The target is a CASTOR ACT domain-containing protein, or possibly one domain of it, with this sequence: MARMTLAVHSQLYSIHSFSPDASIAAEIFQQDMFFVGKTKDELSVVVPAELNLDSLEEESNWRCIEVIGPLGFSMTGILASVSGALADADISIFAISTFDTDYILVKRDKLSKAIIALKKKNYQITEY

The starting binder was this nanobody, numbered sequentially along its chain: QVQLAESGGGLVQAGGSLRLSCAASGRTFSIYFMGWFRQAPGKERDFVAGIIVGLGLIYYADSVKGRFTITRDNYKNTLYLQMDSLKPEDTAVYYCKGQLHREGEPGMEDVWGQGTLVTVSS

Predicted starting complex, target first:
């Protein structure tokens, strides 16, 4: 029996860093998929790779693995489990947790290895 | 199916105020983002103000900072835009957008309302 379903997004994403007081470009909010994280020291934005932003730093070529399935408090620790499986395979991640689910980004050139590692841990993988 | 319905537009004199509402209806859903956009005649649709719902992060376009206030009633799933000190350049059709998480399915869904007209006369 599979633990959970994980969906691999087909598009590439970029991670951008801005100063914490930077204005957010309006086109970010127009994207179909975006994530914003803010601290006292940093404004971090995740967007589809085709969007060009004037950021202080950019890390390109990320693919997204989204946790799917029956979500709720019974699924607590899923991020720890998925990230642990990827860590065991020596794959670096960038994790995004929302109220409803987790998104795990891996570099494009590590995606095949990531999928193998997750399948070995009994996760079901689908394409999105 | 989720639907967004805007209301509260109308004709107002410069310096006046209006309050827009955006009611979300339909199936139970998780909202990541809700926001207001506007489109003046002959122009592209521009961002006005938005909320990252779970985080409570609020952002405004520079042109409306200090004059507009975005709020959300979590209980009613209703987004508001209080518009004060209105100027003729605020004249536009105002659209509500939601970015919603789909339970049991990957990705998010973008939902737009049909718009409400705001006209600011000098």
């Amino acid at each position: 029996m599979a633990r959970m379903t994980l969906a691999v997004h087909s598009q590439l994403y970029s991670i951008h860093s801005f100063s914490p007081d930077a204005s957010i470009a309006a086109e970010i909010f127009q994207q179909d998929m975006f994530f914003v994280g803010k601290t006292k020291d940093e404004l971090s934005v995740v967007v589809p790779a085709e969007l060009n932003l004037d950021s202080l730093e950019e890390e390109s070529n990320w693919r997204c693995i989204e946790v799917i399935g029956p979500l709720g408090f019974s699924m607590t620790g899923i991020l720890a489990s998925v990230s642990g499986a990827l860590a065991d395979a020596d794959i670096s991640i960038f994790a995004i947790s929302t109220f409803d689910t987790d998104y795990i980004l891996v570099k494009r050139d590590k995606l095949s290895k990531a999928i193998i590692a997750l399948k070995k841990k009994n996760y079901q993988i689908t394409e999105y | 199916q989720v639907q967004l319905a805007e209301s509260g537009g109308g004709l107002v004199q410069a310096g006046g105020s209006l309050r827009l509402s955006c009611a979300a209806s339909g199936r139970t859903f998780s909202i990541y983002f809700m926001g207001w956009f506007r489109q003046a005649p002959g122009k592209e649709r521009d961002f006005v103000a938005g909320i990252i719902v779970g985080l409570g992060l609020i952002y405004y376009a520079d042109s409306v900072k200090g004059r507009f206030t975005i709020t959300r009633d979590n209980y009613k799933n209703t987004l508001y835009l209080q518009m004060d000190s209105l100027k003729p350049e605020d004249t536009a059709v105002y659209y509500c957008k939601g970015q919603l998480h789909r339970e049991g399915e990957p990705g998010m869904e973008d939902v737009w309302g049909q718009g409400t007209l705001v006209t600011v006369s000098s």

The site combined a helix carrying target Ala26, Phe29 and Gln30, a loop running into a strand at Phe34 to Val36, and a neighbouring patch of strands around Ala7, Glu66 and Ile68. The nanobody covered the helix with framework and CDR residues, while CDR1 reached the target's Asp100 loop and CDR3 extended over the strands. All structures and binding effects described here were computed, and none was measured.

## Step 1: P106V

P106V reduced predicted binding. The CDR3 proline had rested against target Ala7, Ile68 and Tyr128, and with valine the complex had no reliable pose. Valine is also small and nonpolar, so the proline ring probably offered something more, such as a fixed backbone turn.

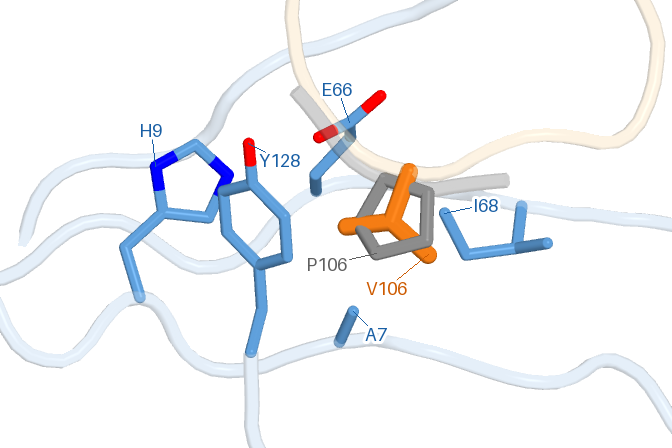
P106V beside target Ala7, His9, Glu66, Ile68 and Tyr128, with the old side chain gray, the new one orange and target residues blue. Each close-up shows one of several predicted models, with close polar atoms joined by dashes; only those that persist from model to model count as bonds in the text.

## Step 2: R102K

With R102K, predicted affinity was essentially unchanged, and the parent sequence stayed. Neither basic side chain at this CDR3 position held a lasting contact with the target. Nearby, the hydrogen bond to the backbone of target Gln31 passed from binder Lys97 to Gln99.

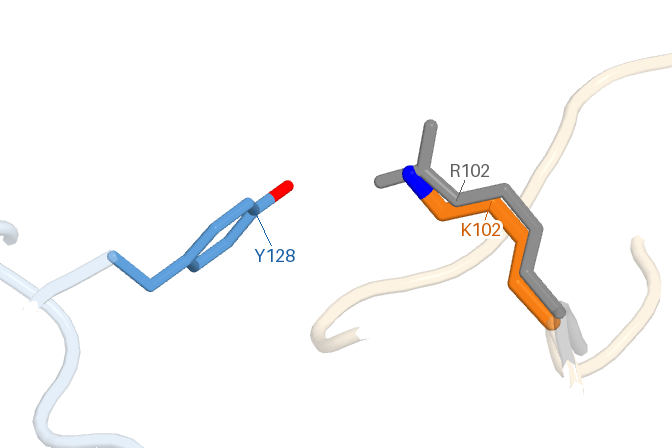
R102K, shown with target Tyr128.

## Step 3: F33W

The F33W variant ranked lower. Binder Phe33, in CDR1, had packed against target Phe29 and Phe34 in an aromatic cluster. The tryptophan version could not be placed with confidence, which suggests that the larger indole fitted poorly in a space suited to a phenyl ring.

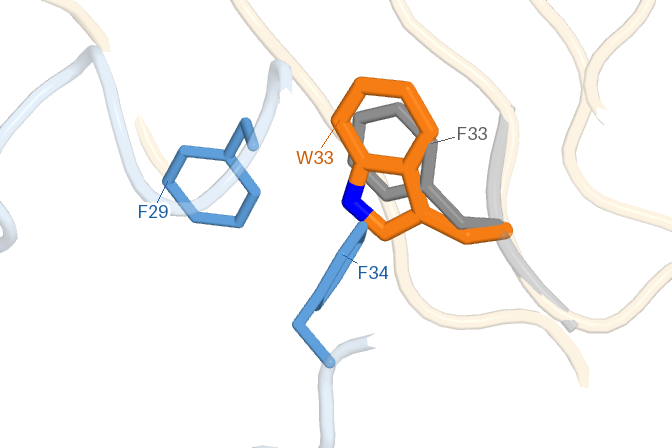
F33W laid onto the earlier pose, with target Phe29 and Phe34.

## Step 4: F29N

F29N improved predicted binding and gave the new parent sequence. The binder's own Phe29, in CDR1, had made no persistent target contact, whereas asparagine grazed target Phe99 and Asp100. Binder His101 gained packing and a hydrogen bond with target Thr98, and Gln99 took over the bond to the target's Gln31 backbone from Lys97. Since the asparagine touched so little, any benefit may have come indirectly, through how the loops settled.

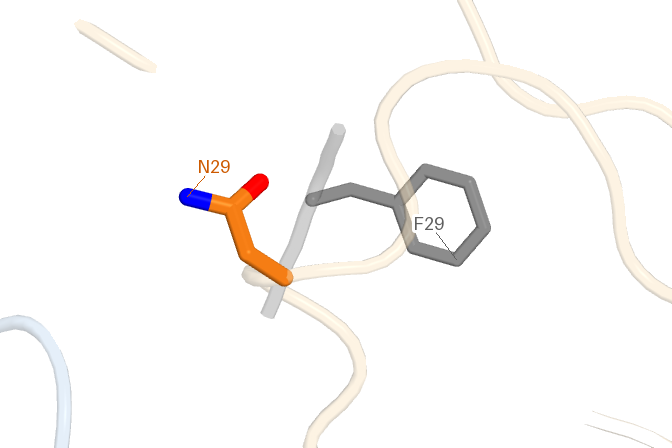
F29N, with the old binder laid onto the new pose and no target residue close enough to draw.

## Step 5: F33Y

F33Y was predicted to weaken binding greatly. The packing on target Phe29 and Phe34 gave way to an uncertain pose. Tyrosine adds only a hydroxyl, but that group needs both room and a polar partner, and the cluster may have offered neither.

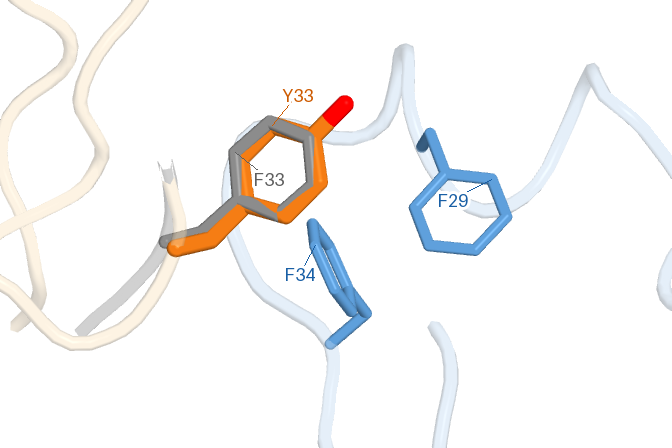
F33Y with target Phe29 and Phe34.

## Step 6: F33L

Predicted affinity was far lower with F33L, and again no dependable pose emerged. Leucine is hydrophobic but lacks a flat aromatic face to lay against target Phe29 and Phe34. With larger, more polar and smaller replacements all ranking lower, the position seemed to need phenylalanine's particular shape.

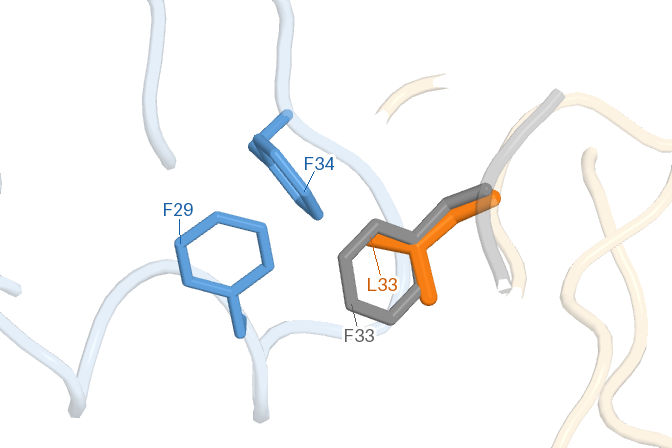
F33L with target Phe29 and Phe34.

## Step 7: N29F and L100V

Together, N29F and L100V ranked level with the parent sequence and were not kept. Restoring phenylalanine removed the light touch on target Phe99 and Asp100, while neither leucine nor valine at CDR3 position 100 engaged the target steadily. Binder His101 lost its hold on target Thr98 and Tyr103 and bonded to Glu66 instead, and Lys97 regained the target's Gln31 backbone. Undoing step 4 thus had no clear cost here. Valine may have compensated, but it was never tested alone.

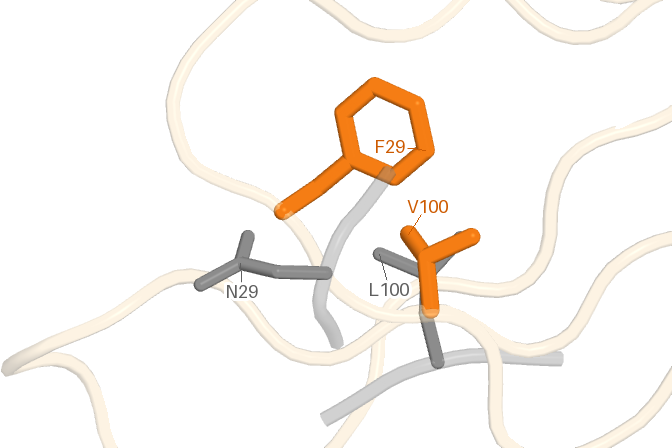
N29F and L100V, with the old binder laid onto the new pose and no target residue near enough to draw.

## Step 8: E109I

E109I left predicted binding about where it was, so the glutamate remained. This CDR3 position had no stable target contact with either side chain, which probably explains why trading a charge for a hydrophobic group mattered so little. Binder Tyr32 lost its packing on target Thr98 without evident cost.

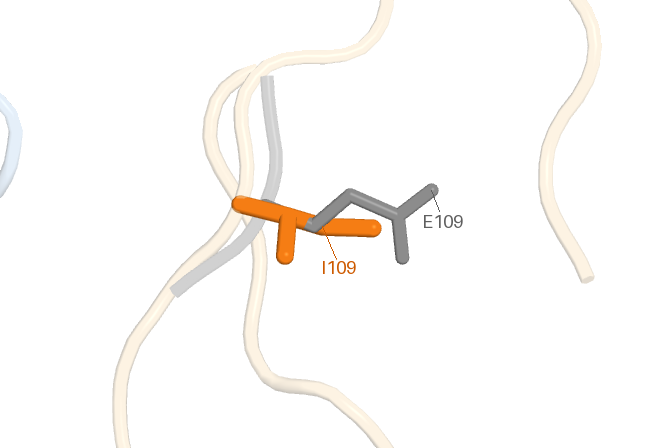
E109I, with no target residue close enough to draw.

## Step 9: S30H

S30H made no clear difference to predicted affinity and was not carried forward. In the parent sequence this CDR1 serine only brushed target Asp100, whereas histidine packed against it and formed a hydrogen bond. A polar contact at the edge of a site may do little more than replace one with water.

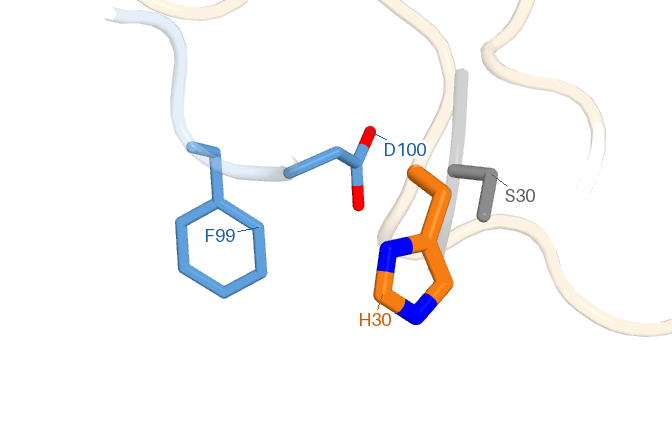
S30H with target Phe99 and Asp100.

## Step 10: Y59N and P106R

The pair Y59N and P106R was predicted to destabilize the complex severely. Binder Tyr59, in CDR2, had covered target Ile24 and Phe29, and Pro106 had covered target Ala7, Ile68 and Tyr128. No trustworthy pose remained. Both mutations put polar groups where nonpolar surfaces had met, so either could have been responsible.

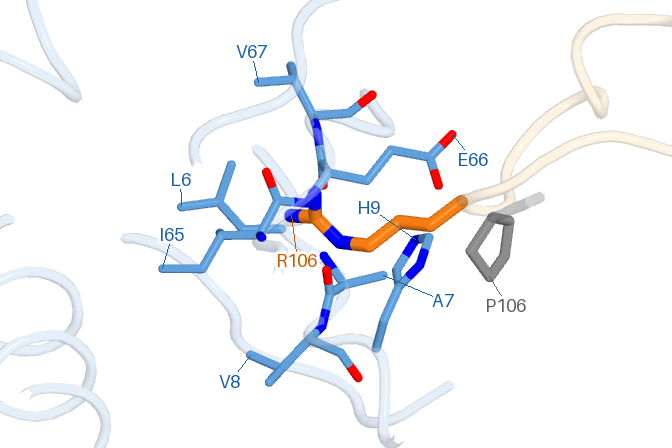
P106R laid onto the earlier pose, with target Leu6, Ala7, Val8, His9, Ile65, Glu66 and Val67.

## Step 11: H101S and E105K

The combination of H101S and E105K ranked higher and became the parent sequence. In CDR3, His101 had hydrogen-bonded to target Thr98 and Tyr103 and packed on both, as well as on Asp100. Serine kept only the Asp100 packing and added a hydrogen bond to it. Lys105, like the glutamate before it, lay at the fringe of target Glu66 and Ile68. Elsewhere, binder Met108 gained packing on target Met33, and Tyr32 lost contact with target Thr98.

Serine's hydroxyl suits a carboxylate, and reversing the charge near Glu66 could have eased repulsion, but neither mutation was tested alone.

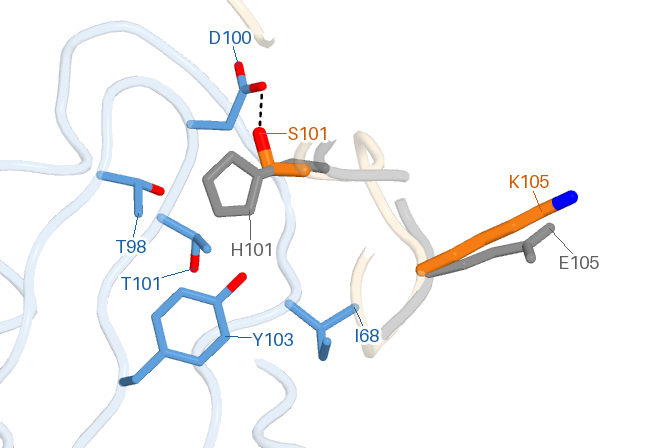
H101S and E105K with target Ile68, Thr98, Asp100, Thr101 and Tyr103.

## Step 12: D110A

D110A was predicted to strengthen binding greatly, and it joined the parent sequence. Binder Asp110, in CDR3, had sat close to target Asp32, placing like charges together. Alanine made no regular target contact, and binder Gln99 even lost its hydrogen bond to the target's Gln31 backbone. The gain therefore most likely came from removing electrostatic repulsion.

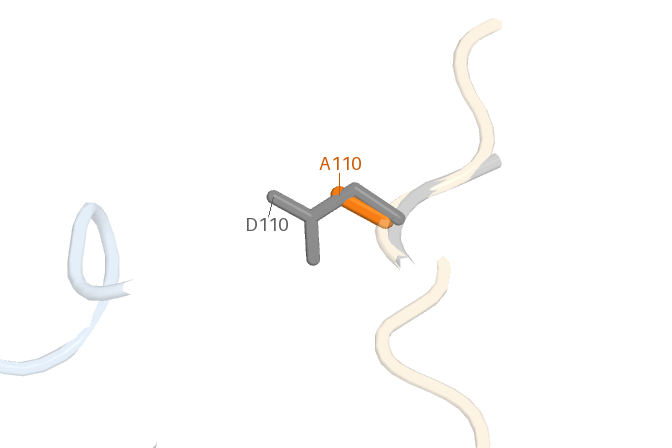
D110A, with no target residue near enough to draw.

## Step 13: K105R

The K105R variant ranked far lower. Lysine had made only glancing contact with target Glu66 and Ile68, yet with arginine the binder's placement became uncertain. The charge was conserved, and the contacts do not explain so large a loss.

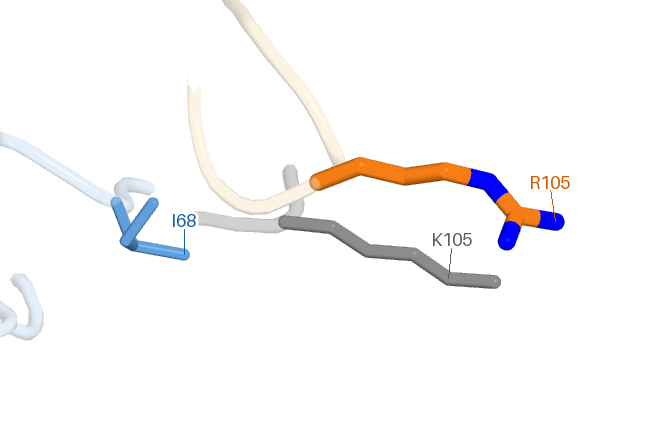
K105R with target Ile68.

## Step 14: G104S

Predicted binding was sharply reduced by G104S. This CDR3 glycine had just skimmed target Ile68 and Leu71, and the serine variant gave no credible pose. Glycine may have allowed a backbone conformation, or a close approach, that a side chain would hinder.

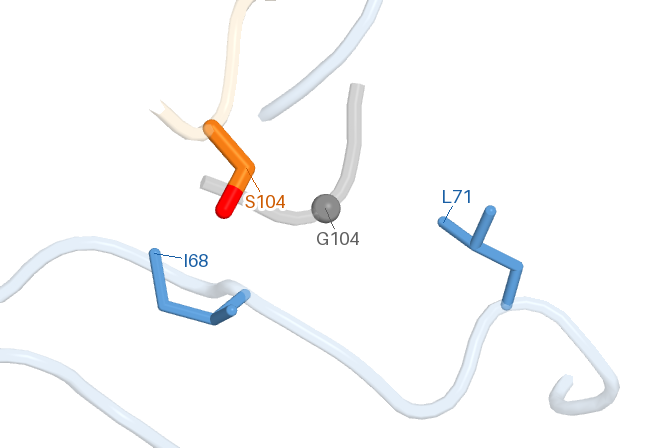
G104S laid onto the earlier pose, with target Ile68 and Leu71.

## Step 15: S30A and G107K

With S30A and G107K, predicted affinity was much lower. Binder Ser30 had lightly touched target Asp100, while the backbone of Gly107, in CDR3, had hydrogen-bonded to target Glu66. The variant had no well-defined pose. A long lysine crowding that close backbone contact is a plausible cause, though its effect cannot be separated from that of S30A.

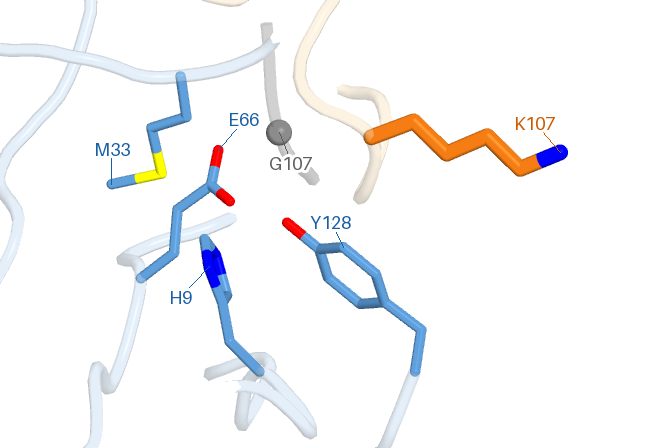
G107K with target His9, Met33, Glu66 and Tyr128.

## What the target wants

The best design came from step 12. It carried F29N, H101S, E105K and D110A, ranked far higher than the start and had a confidently predicted interface.

Its sequence was: QVQLAESGGGLVQAGGSLRLSCAASGRTNSIYFMGWFRQAPGKERDFVAGIIVGLGLIYYADSVKGRFTITRDNYKNTLYLQMDSLKPEDTAVYYCKGQLSREGKPGMEAVWGQGTLVTVSS

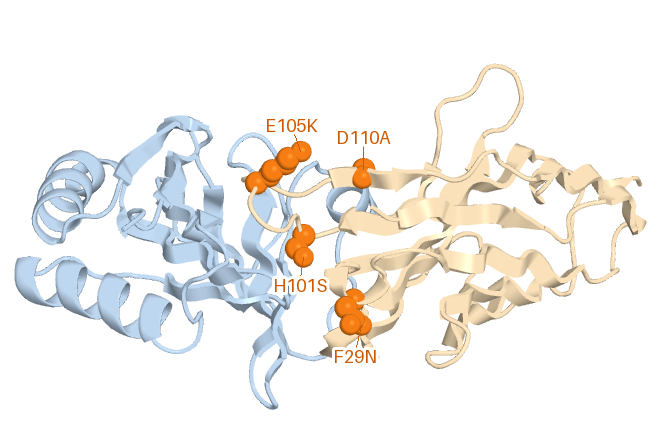
The final complex, with the target pale blue, the binder pale orange and side chains that differ from the start as orange spheres.

The predictions favor an aromatic core over target Phe29, Phe34 and Phe35, supplied by binder Tyr32, Phe33, Phe37, Phe47 and Tyr59. Of these, only position 33 was varied alone, and it preferred phenylalanine to tryptophan, tyrosine and leucine. Around this core, binder Tyr32, Lys97 and Gln99 hydrogen-bonded to the target backbone at Val36, Phe29 and Asp32, respectively.

In CDR3, the predictions favor keeping Gly104, Pro106 and Gly107, with proline on target Ala7, Ile68 and Tyr128 and the Gly107 backbone against Glu66. Met108 added nonpolar packing on target Met33 and Phe35.

Near the target's acidic residues, they favor neutral or complementary groups: alanine at binder position 110, clear of Asp32, and serine at 101, bonded to Asp100, together with lysine at 105. Binder Arg27 also formed a salt bridge with Asp100 in the final model. The changes to avoid, on these predictions, are an acid beside target Asp32, arginine at binder position 105, and replacement of Phe33 or the proline and glycines of this CDR3 stretch.